User: How does this 89-residue minibinder sit on its target, a bacterial ribose/galactose isomerase?

Target: MKIAVCSDELYPVNEFVVQELERLGHQVVPFGALQTRQSEAWIKTAQIAAKAIRDGECDEGIFFCWTGTGISIVANKVPGIRAALCTDAQTAKGARIWNQANVLALSNRLLTQDLAKEILEAWFNTKNDEKGEQIIKEIEAIEREYYIRNCN

Starting design: GVEILRADYAGGIVNVKAKGEYKGEPVIFMIQPSKREKSAAILVIFQETKKIAYMVIPLEDVDSFGDNPEELSELVDELAEEAKEKLDQ

Backbone model:
């Protein structure tokens, strides 16, 4: 898959995750500090990376900031994005099964390399089924209700 | 020398961002220790060439420098040299 990966500031765990994604056979598309190798604004970083997923340039995303909360909030403002802040493997599994998340939000403060590996394994080893399409449709209906300016 | 830009710790180094240099090039060091893993993950970022090196060192090598910028300076000088060797092969 093509995975949009972003952070507003570079941390060692970001590079570990990039290497792990490549080891798993994914293509990493970097945004924010992962692209520029310097600190970037977290709101714009999340917006651009989320838009790349919405526009079909990337399949999923893994977004970092200090707490993981800020980039999760911003990503979820982009229609079609379902970002989930995950602090452990069981939460990541649940986000895939129950919530059909397409963006994994992570905290640069809280992660260790071993924890990140566990989370990634849970995220990518958890498969959706046909019931996930209905959940996505229900979430999208909420988005349409509150966005009156639309293109077909 | 080295300048500590940020340290988030309680009785030790948890996450340190430091600025130093290597042969005149500014270098940023990001250090993430883990008591669980007994190690520190390190990212060395060369600011002009934009090259990065990722490495992992024993936690004890980091804990001894958390309170003293001069000792941290010695560590980051060694890390920058190792990072450059890896990048140059």
């Amino acid at each position: 898959m093509k995975i949009a990966v972003c952070s507003d500031e570079l941390y060692p765990v970001n590079e570990f995750v990039v290497q792990e994604l490549e080891r798993l056979g994914h293509q990493v598309v970097p945004f924010g500090a992962l692209q520029t190798r310097q600190s970037e604004a977290w709101i714009k970083t999340a917006q651009i990376a989320a838009k790349a997923i919405r526009d079909g340039e990337c399949d999923e995303g893994i977004f970092f900031c200090w707490t993981g909360t800020g980039i999760s909030i911003v990503a979820n403002k982009v229609p079609g994005i379902r970002a989930a802040l995950c602090t452990d493997a069981q939460t990541a599994k649940g986000a895939r099964i129950w919530n059909q998340a397409n963006v994994l939000a992570l905290s640069n403060r809280l992660l260790t390399q071993d924890l990140a590996k566990e989370i990634l394994e849970a995220w990518f080893n958890t498969k959706n089924d046909e019931k996930g399409e209905q959940i996505i449709k229900e979430i999208e209906a909420i988005e349409r209700e509150y966005y009156i300016r639309n293109c077909n | 020398g080295v300048e500590i830009l940020r340290a988030d710790y309680a009785g030790g180094i948890v996450n340190v961002k430091a600025k130093g240099e290597y042969k005149g090039e500014p270098v940023i060091f990001m250090i993430q220790p883990s008591k669980r893993e007994k190690s520190a993950a390190i990212l060395v970022i060369f600011q002009e060439t934009k090259k990065i090196a990722y490495m992992v060192i024993p936690l004890e090598d980091v804990d001894s420098f958390g309170d003293n910028p001069e000792e941290l300076s010695e560590l980051v000088d060694e890390l920058a040299e190792e990072a450059k060797e890896k990048l140059d092969q």

Advisor: It lays its strands across target loops and neighbouring helices. Binder M30, Q32, A41, L43 and Y54 gather around target P12, while binder R6 and K17 form salt bridges with target E9. At the edges, binder K50 and I52 lean on target R37, and binder E37 reaches target T112 to D114. All structures and outcomes here are computed, so they are plausible but unconfirmed by measurement.

User: What does K17R/I52E do to the binder in the first round?

Advisor: Predicted affinity falls sharply, and no reliable bound arrangement emerges. K17 pairs with target E9 and I52 rests on target R37. The new charges look compatible with those partners, so shape or lost hydrophobic packing may matter more.

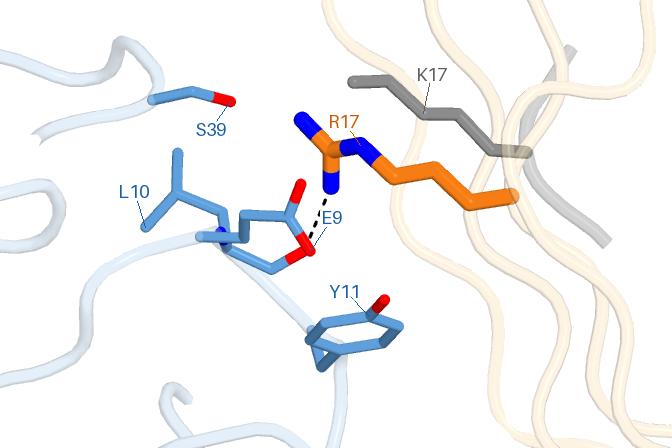
K17R beside target E9, L10, Y11 and S39, with the old side chain gray, the new one orange and target residues blue. Here and below, any dashes link polar atoms that lie close in one sampled model; only those that persist from model to model count as bonds in the text.

User: And S34A/R36K?

Advisor: Predicted binding is essentially unchanged, so the start remains the incumbent, the best design so far. Alanine settles against target T112, which serine only grazes, while lysine gives up arginine's faint touch on target E118.

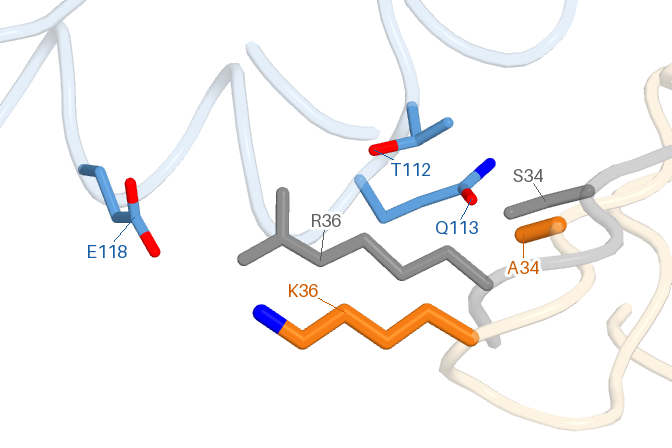
S34A/R36K with target T112, Q113 and E118.

User: What about R6M/L43G?

Advisor: The pair is predicted to be severely damaging, with no dependable placement on the target. Methionine cannot reproduce R6's salt bridge to target E9, and glycine has no side chain to cover target L10, Y11, P12 and E15. Either loss could be responsible.

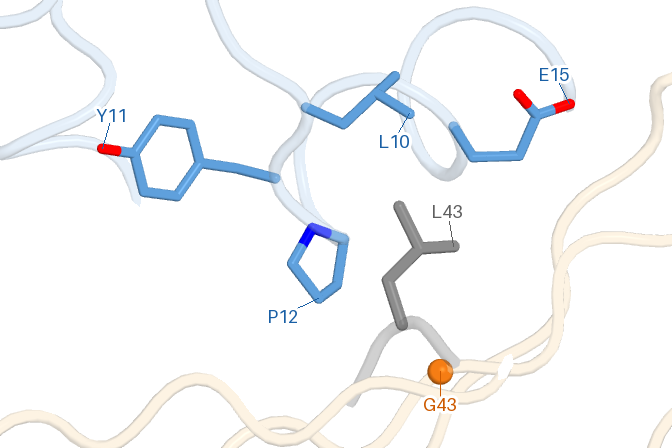
L43G with target L10, Y11, P12 and E15.

User: How does G12D/R36K fare?

Advisor: Predicted binding is improved, and this becomes the incumbent. Neither new loop residue holds a steady contact, and the brush with target E118 disappears, so the contacts do not explain the gain.

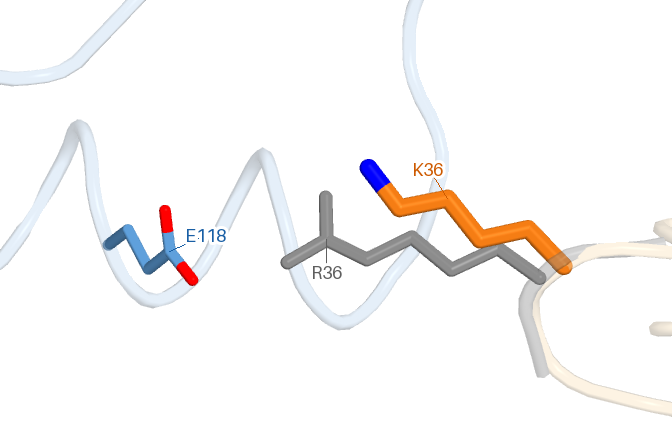
R36K with target E118.

User: What follows from adding A41E/L43Y?

Advisor: This is expected to be a much weaker binder, and its position on the target is unresolved. A41 and L43 both lie against target P12. Two larger side chains, one charged, may crowd that nonpolar patch.

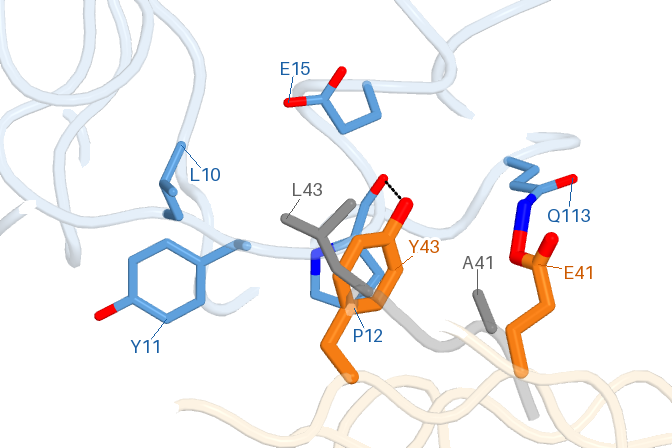
A41E/L43Y with target L10, Y11, P12, E15 and Q113.

User: And V62P/E74K?

Advisor: Predicted affinity rises, and both mutations join the incumbent. Neither site touches the target steadily, before or after. Elsewhere, binder Q32 gains packing on target V13 and binder I52 on target E15, while binder E37 loses hydrogen bonds to target T112 and Q113. The benefit is presumably indirect, perhaps through loop stiffness or altered charge.

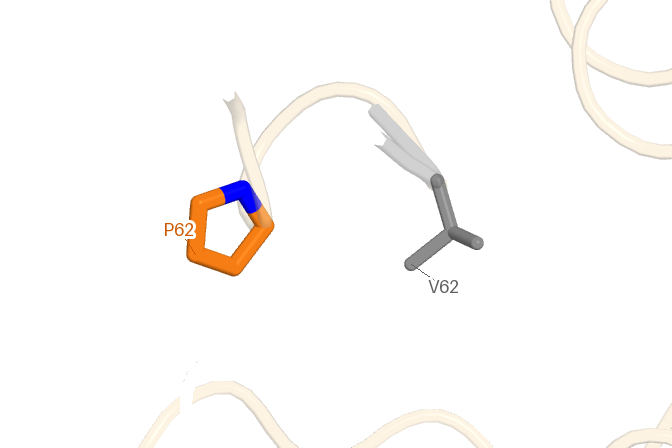
V62P, with the old binder laid onto the new pose and no target residue close enough to draw.

User: What does N15A/Y54W do?

Advisor: Predicted binding is reduced. Alanine keeps target Y11 and adds W66. Tryptophan retains tyrosine's packing on target P12, E15 and F16, reaches Q113 and hydrogen bonds to the P12 backbone. These added contacts leave the decline unexplained.

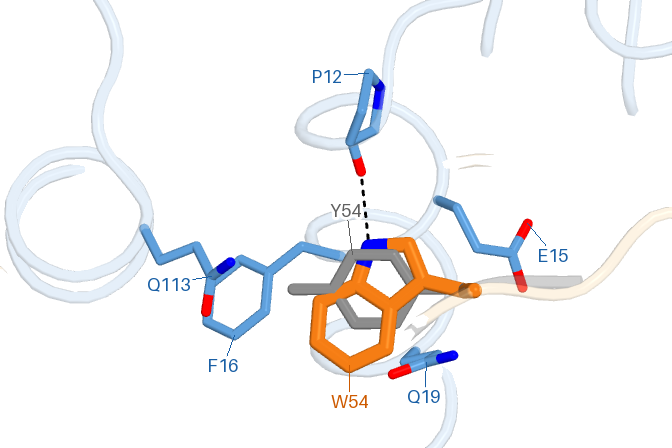
Y54W with target P12, E15, F16, Q19 and Q113.

User: How about I31K/Y54F?

Advisor: Predicted affinity falls steeply. Phenylalanine keeps tyrosine's partners and adds target Q19, while position 31 only skims target P12 either way. Binder L43 loses target E15, and binder K50 stops packing against target R37. Lysine may unsettle the strand, but the missing hydroxyl could also matter.

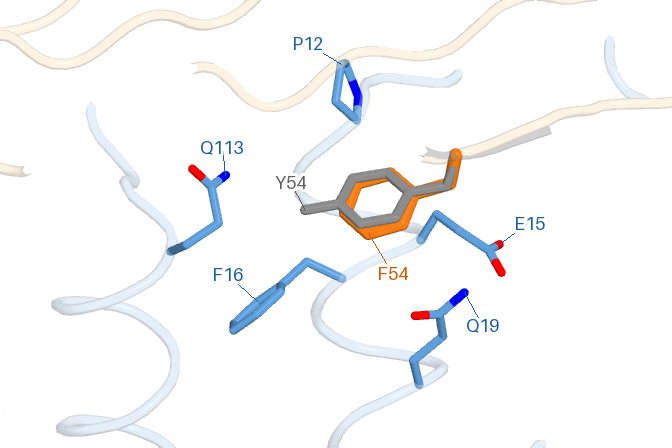
Y54F with target P12, E15, F16, Q19 and Q113.

User: What happens with E37D/I52H?

Advisor: It is predicted to be highly damaging. The shorter aspartate loses the hydrogen bond to target D114's backbone yet stays near that residue's negative charge, plausibly leaving repulsion uncompensated. Histidine keeps target R37 but loses target E15, and binder K50's backbone hydrogen bond to target R37 goes too.

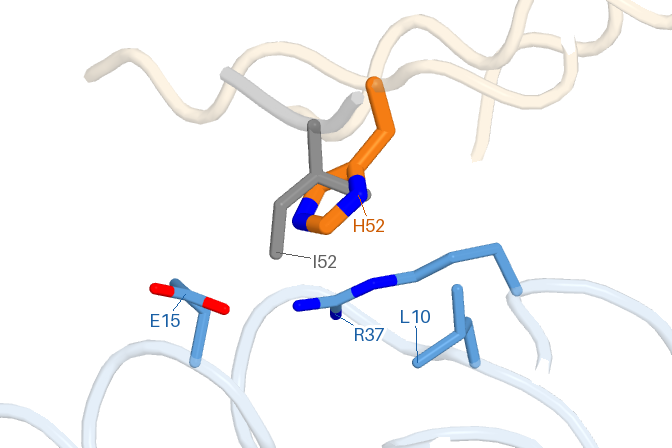
I52H with target L10, E15 and R37.

User: And E37H/I52N at the same positions?

Advisor: This is expected to be a weaker binder than the incumbent. Histidine hydrogen bonds to target D114 and asparagine to target R37, but position 52 loses target E15 and binder Q32 lets go of target V13. The new polar bonds apparently do not repay what is lost.

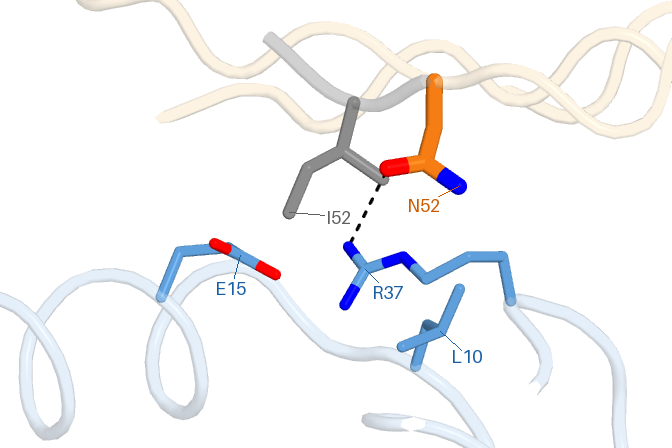
I52N with target L10, E15 and R37.

User: What does the round with K36Y/K50D show?

Advisor: The pair is predicted to be tolerated, though it is not carried forward. Position 36 still has no lasting contact. Aspartate gives up K50's hold on target R37, while binder D8 and Y9 engage target R109, which may compensate.

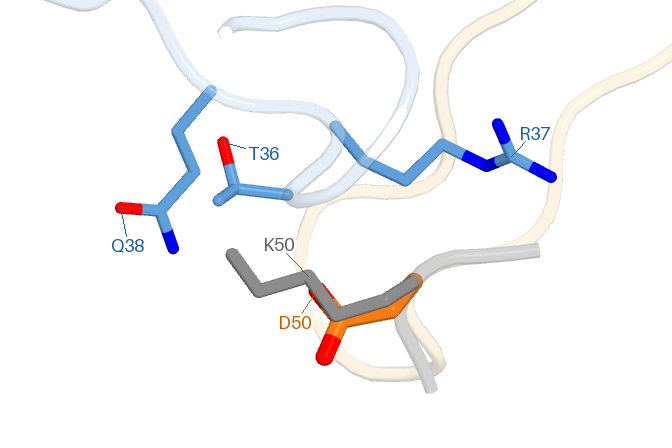
K50D with target T36, R37 and Q38.

User: How does E37D/E71A turn out?

Advisor: Predicted binding is greatly reduced, and the complex cannot be placed with confidence. E37 bonds to target D114's backbone, whereas helical E71 has no steady partner. Both designs containing E37D fare very poorly, which casts suspicion on the shorter side chain without isolating it.

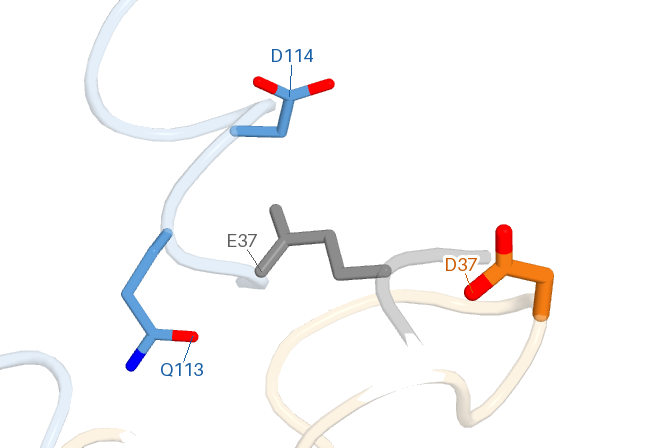
E37D with target Q113 and D114, the variant laid onto the earlier design's pose.

User: What about K50D/I52L?

Advisor: Predicted affinity drops a long way. Aspartate again almost releases target R37, and leucine keeps that residue but trades target E15 for L10. Since K50D is tolerated alongside K36Y, the cost may come from leucine's different branching or from altering both neighbours together.

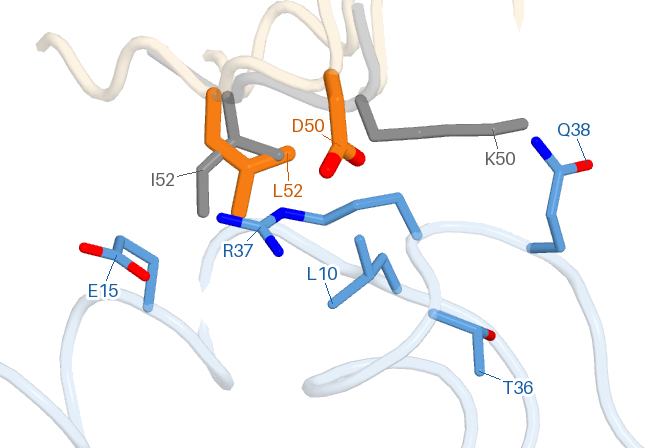
K50D/I52L with target L10, E15, T36, R37 and Q38.

User: And N15W/I45Q?

Advisor: This is expected to be a far weaker binder. Tryptophan keeps target Y11 and adds W66, while glutamine keeps target L10 but loses R37. Binder R6 also loses its bonds to target E9 and Y11. The bulky ring may displace R6, or polar glutamine may suit its leucine partner poorly.

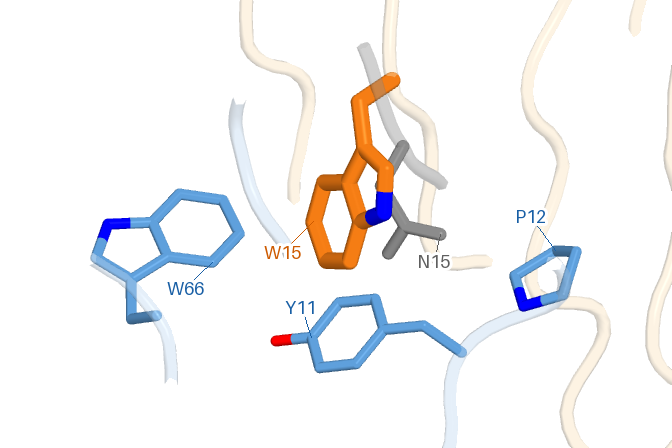
N15W with target Y11, P12 and W66.

User: What does P33L do alone?

Advisor: It is predicted to be advantageous and joins the incumbent. Neither proline nor leucine steadily touches the target. However, binder D8 gains a salt bridge and binder Y9 a backbone hydrogen bond to target R109, while binder N15 and Q32 shed some contacts with target Y11 to V13. Proline lacks the backbone NH that strands use for pairing, so replacing it may let the sheet settle differently.

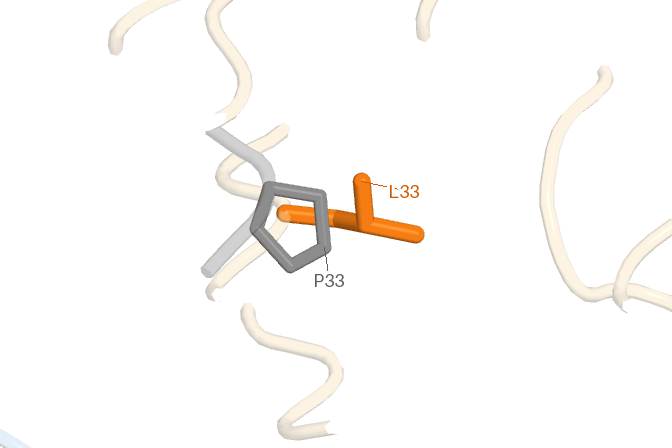
P33L, with no target residue close enough to draw.

User: How about N15W/E37L on that design?

Advisor: Predicted binding is reduced. Tryptophan keeps target W66 and R109 and spreads onto Y11, P12 and N108, but binder D8 and Y9 lose target R109. Leucine still lies against target T112 and D114, without glutamate's hydrogen bonds. Extra packing seems a poor substitute for those polar links.

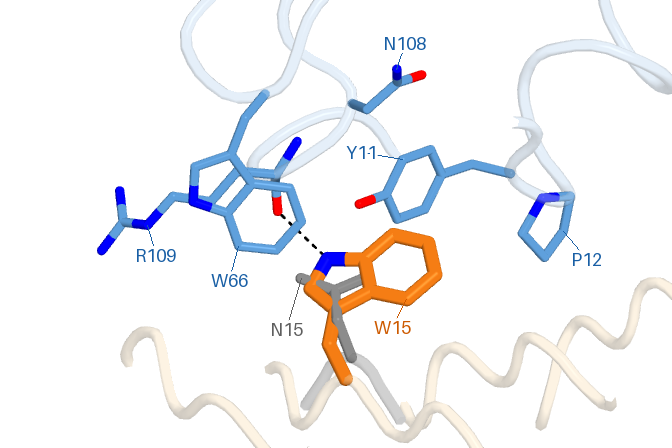
N15W with target Y11, P12, W66, N108 and R109.

User: And L43Y by itself?

Advisor: Predicted affinity falls. Tyrosine keeps leucine's contacts with target L10, Y11 and P12 and adds a hydrogen bond to target E15. No lost contact explains the decline, though the larger ring may fit this central site less comfortably.

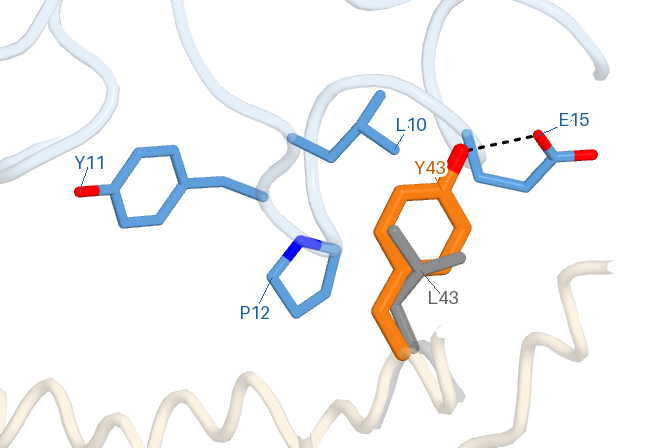
L43Y with target L10, Y11, P12 and E15.

User: Which design is best overall?

Advisor: The one carrying G12D/P33L/R36K/V62P/E74K, which is expected to be a much stronger binder than the start and has a confidently modelled interface.

Final design: GVEILRADYAGDIVNVKAKGEYKGEPVIFMIQLSKKEKSAAILVIFQETKKIAYMVIPLEDPDSFGDNPEELSKLVDELAEEAKEKLDQ

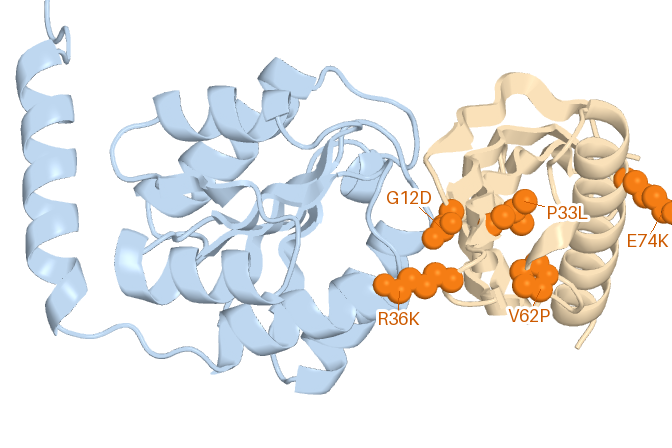
The whole final complex, with the target pale blue, the binder pale orange and side chains that differ from the start as orange spheres.

User: What does this target want from a binder?

Advisor: The predictions favor a closely fitted nonpolar centre over target L10, Y11 and P12, supplied by binder M30, small A41, and aliphatic L43 and I45. Beside it, they favor binder Y54's ring against target P12, E15 and F16, and branched binder I52 against target R37.

Polar anchors surround that centre. Positive binder R6 and K17 meet target E9, while binder D8, N15 and the Y9 backbone hold target R109. Binder Q32 bonds to target L111's backbone, and binder E37 is long enough to bond to target T112 and the D114 backbone.

The predictions disfavor tyrosine at binder position 43. Designs that replace binder N15, E37, I52 or Y54 also lose ground, sometimes despite extra contacts, although that evidence comes from paired mutations. Every predicted gain comes from positions with little or no target contact, which favors preserving the binding face and adjusting the scaffold around it, as in replacing the strand proline at 33.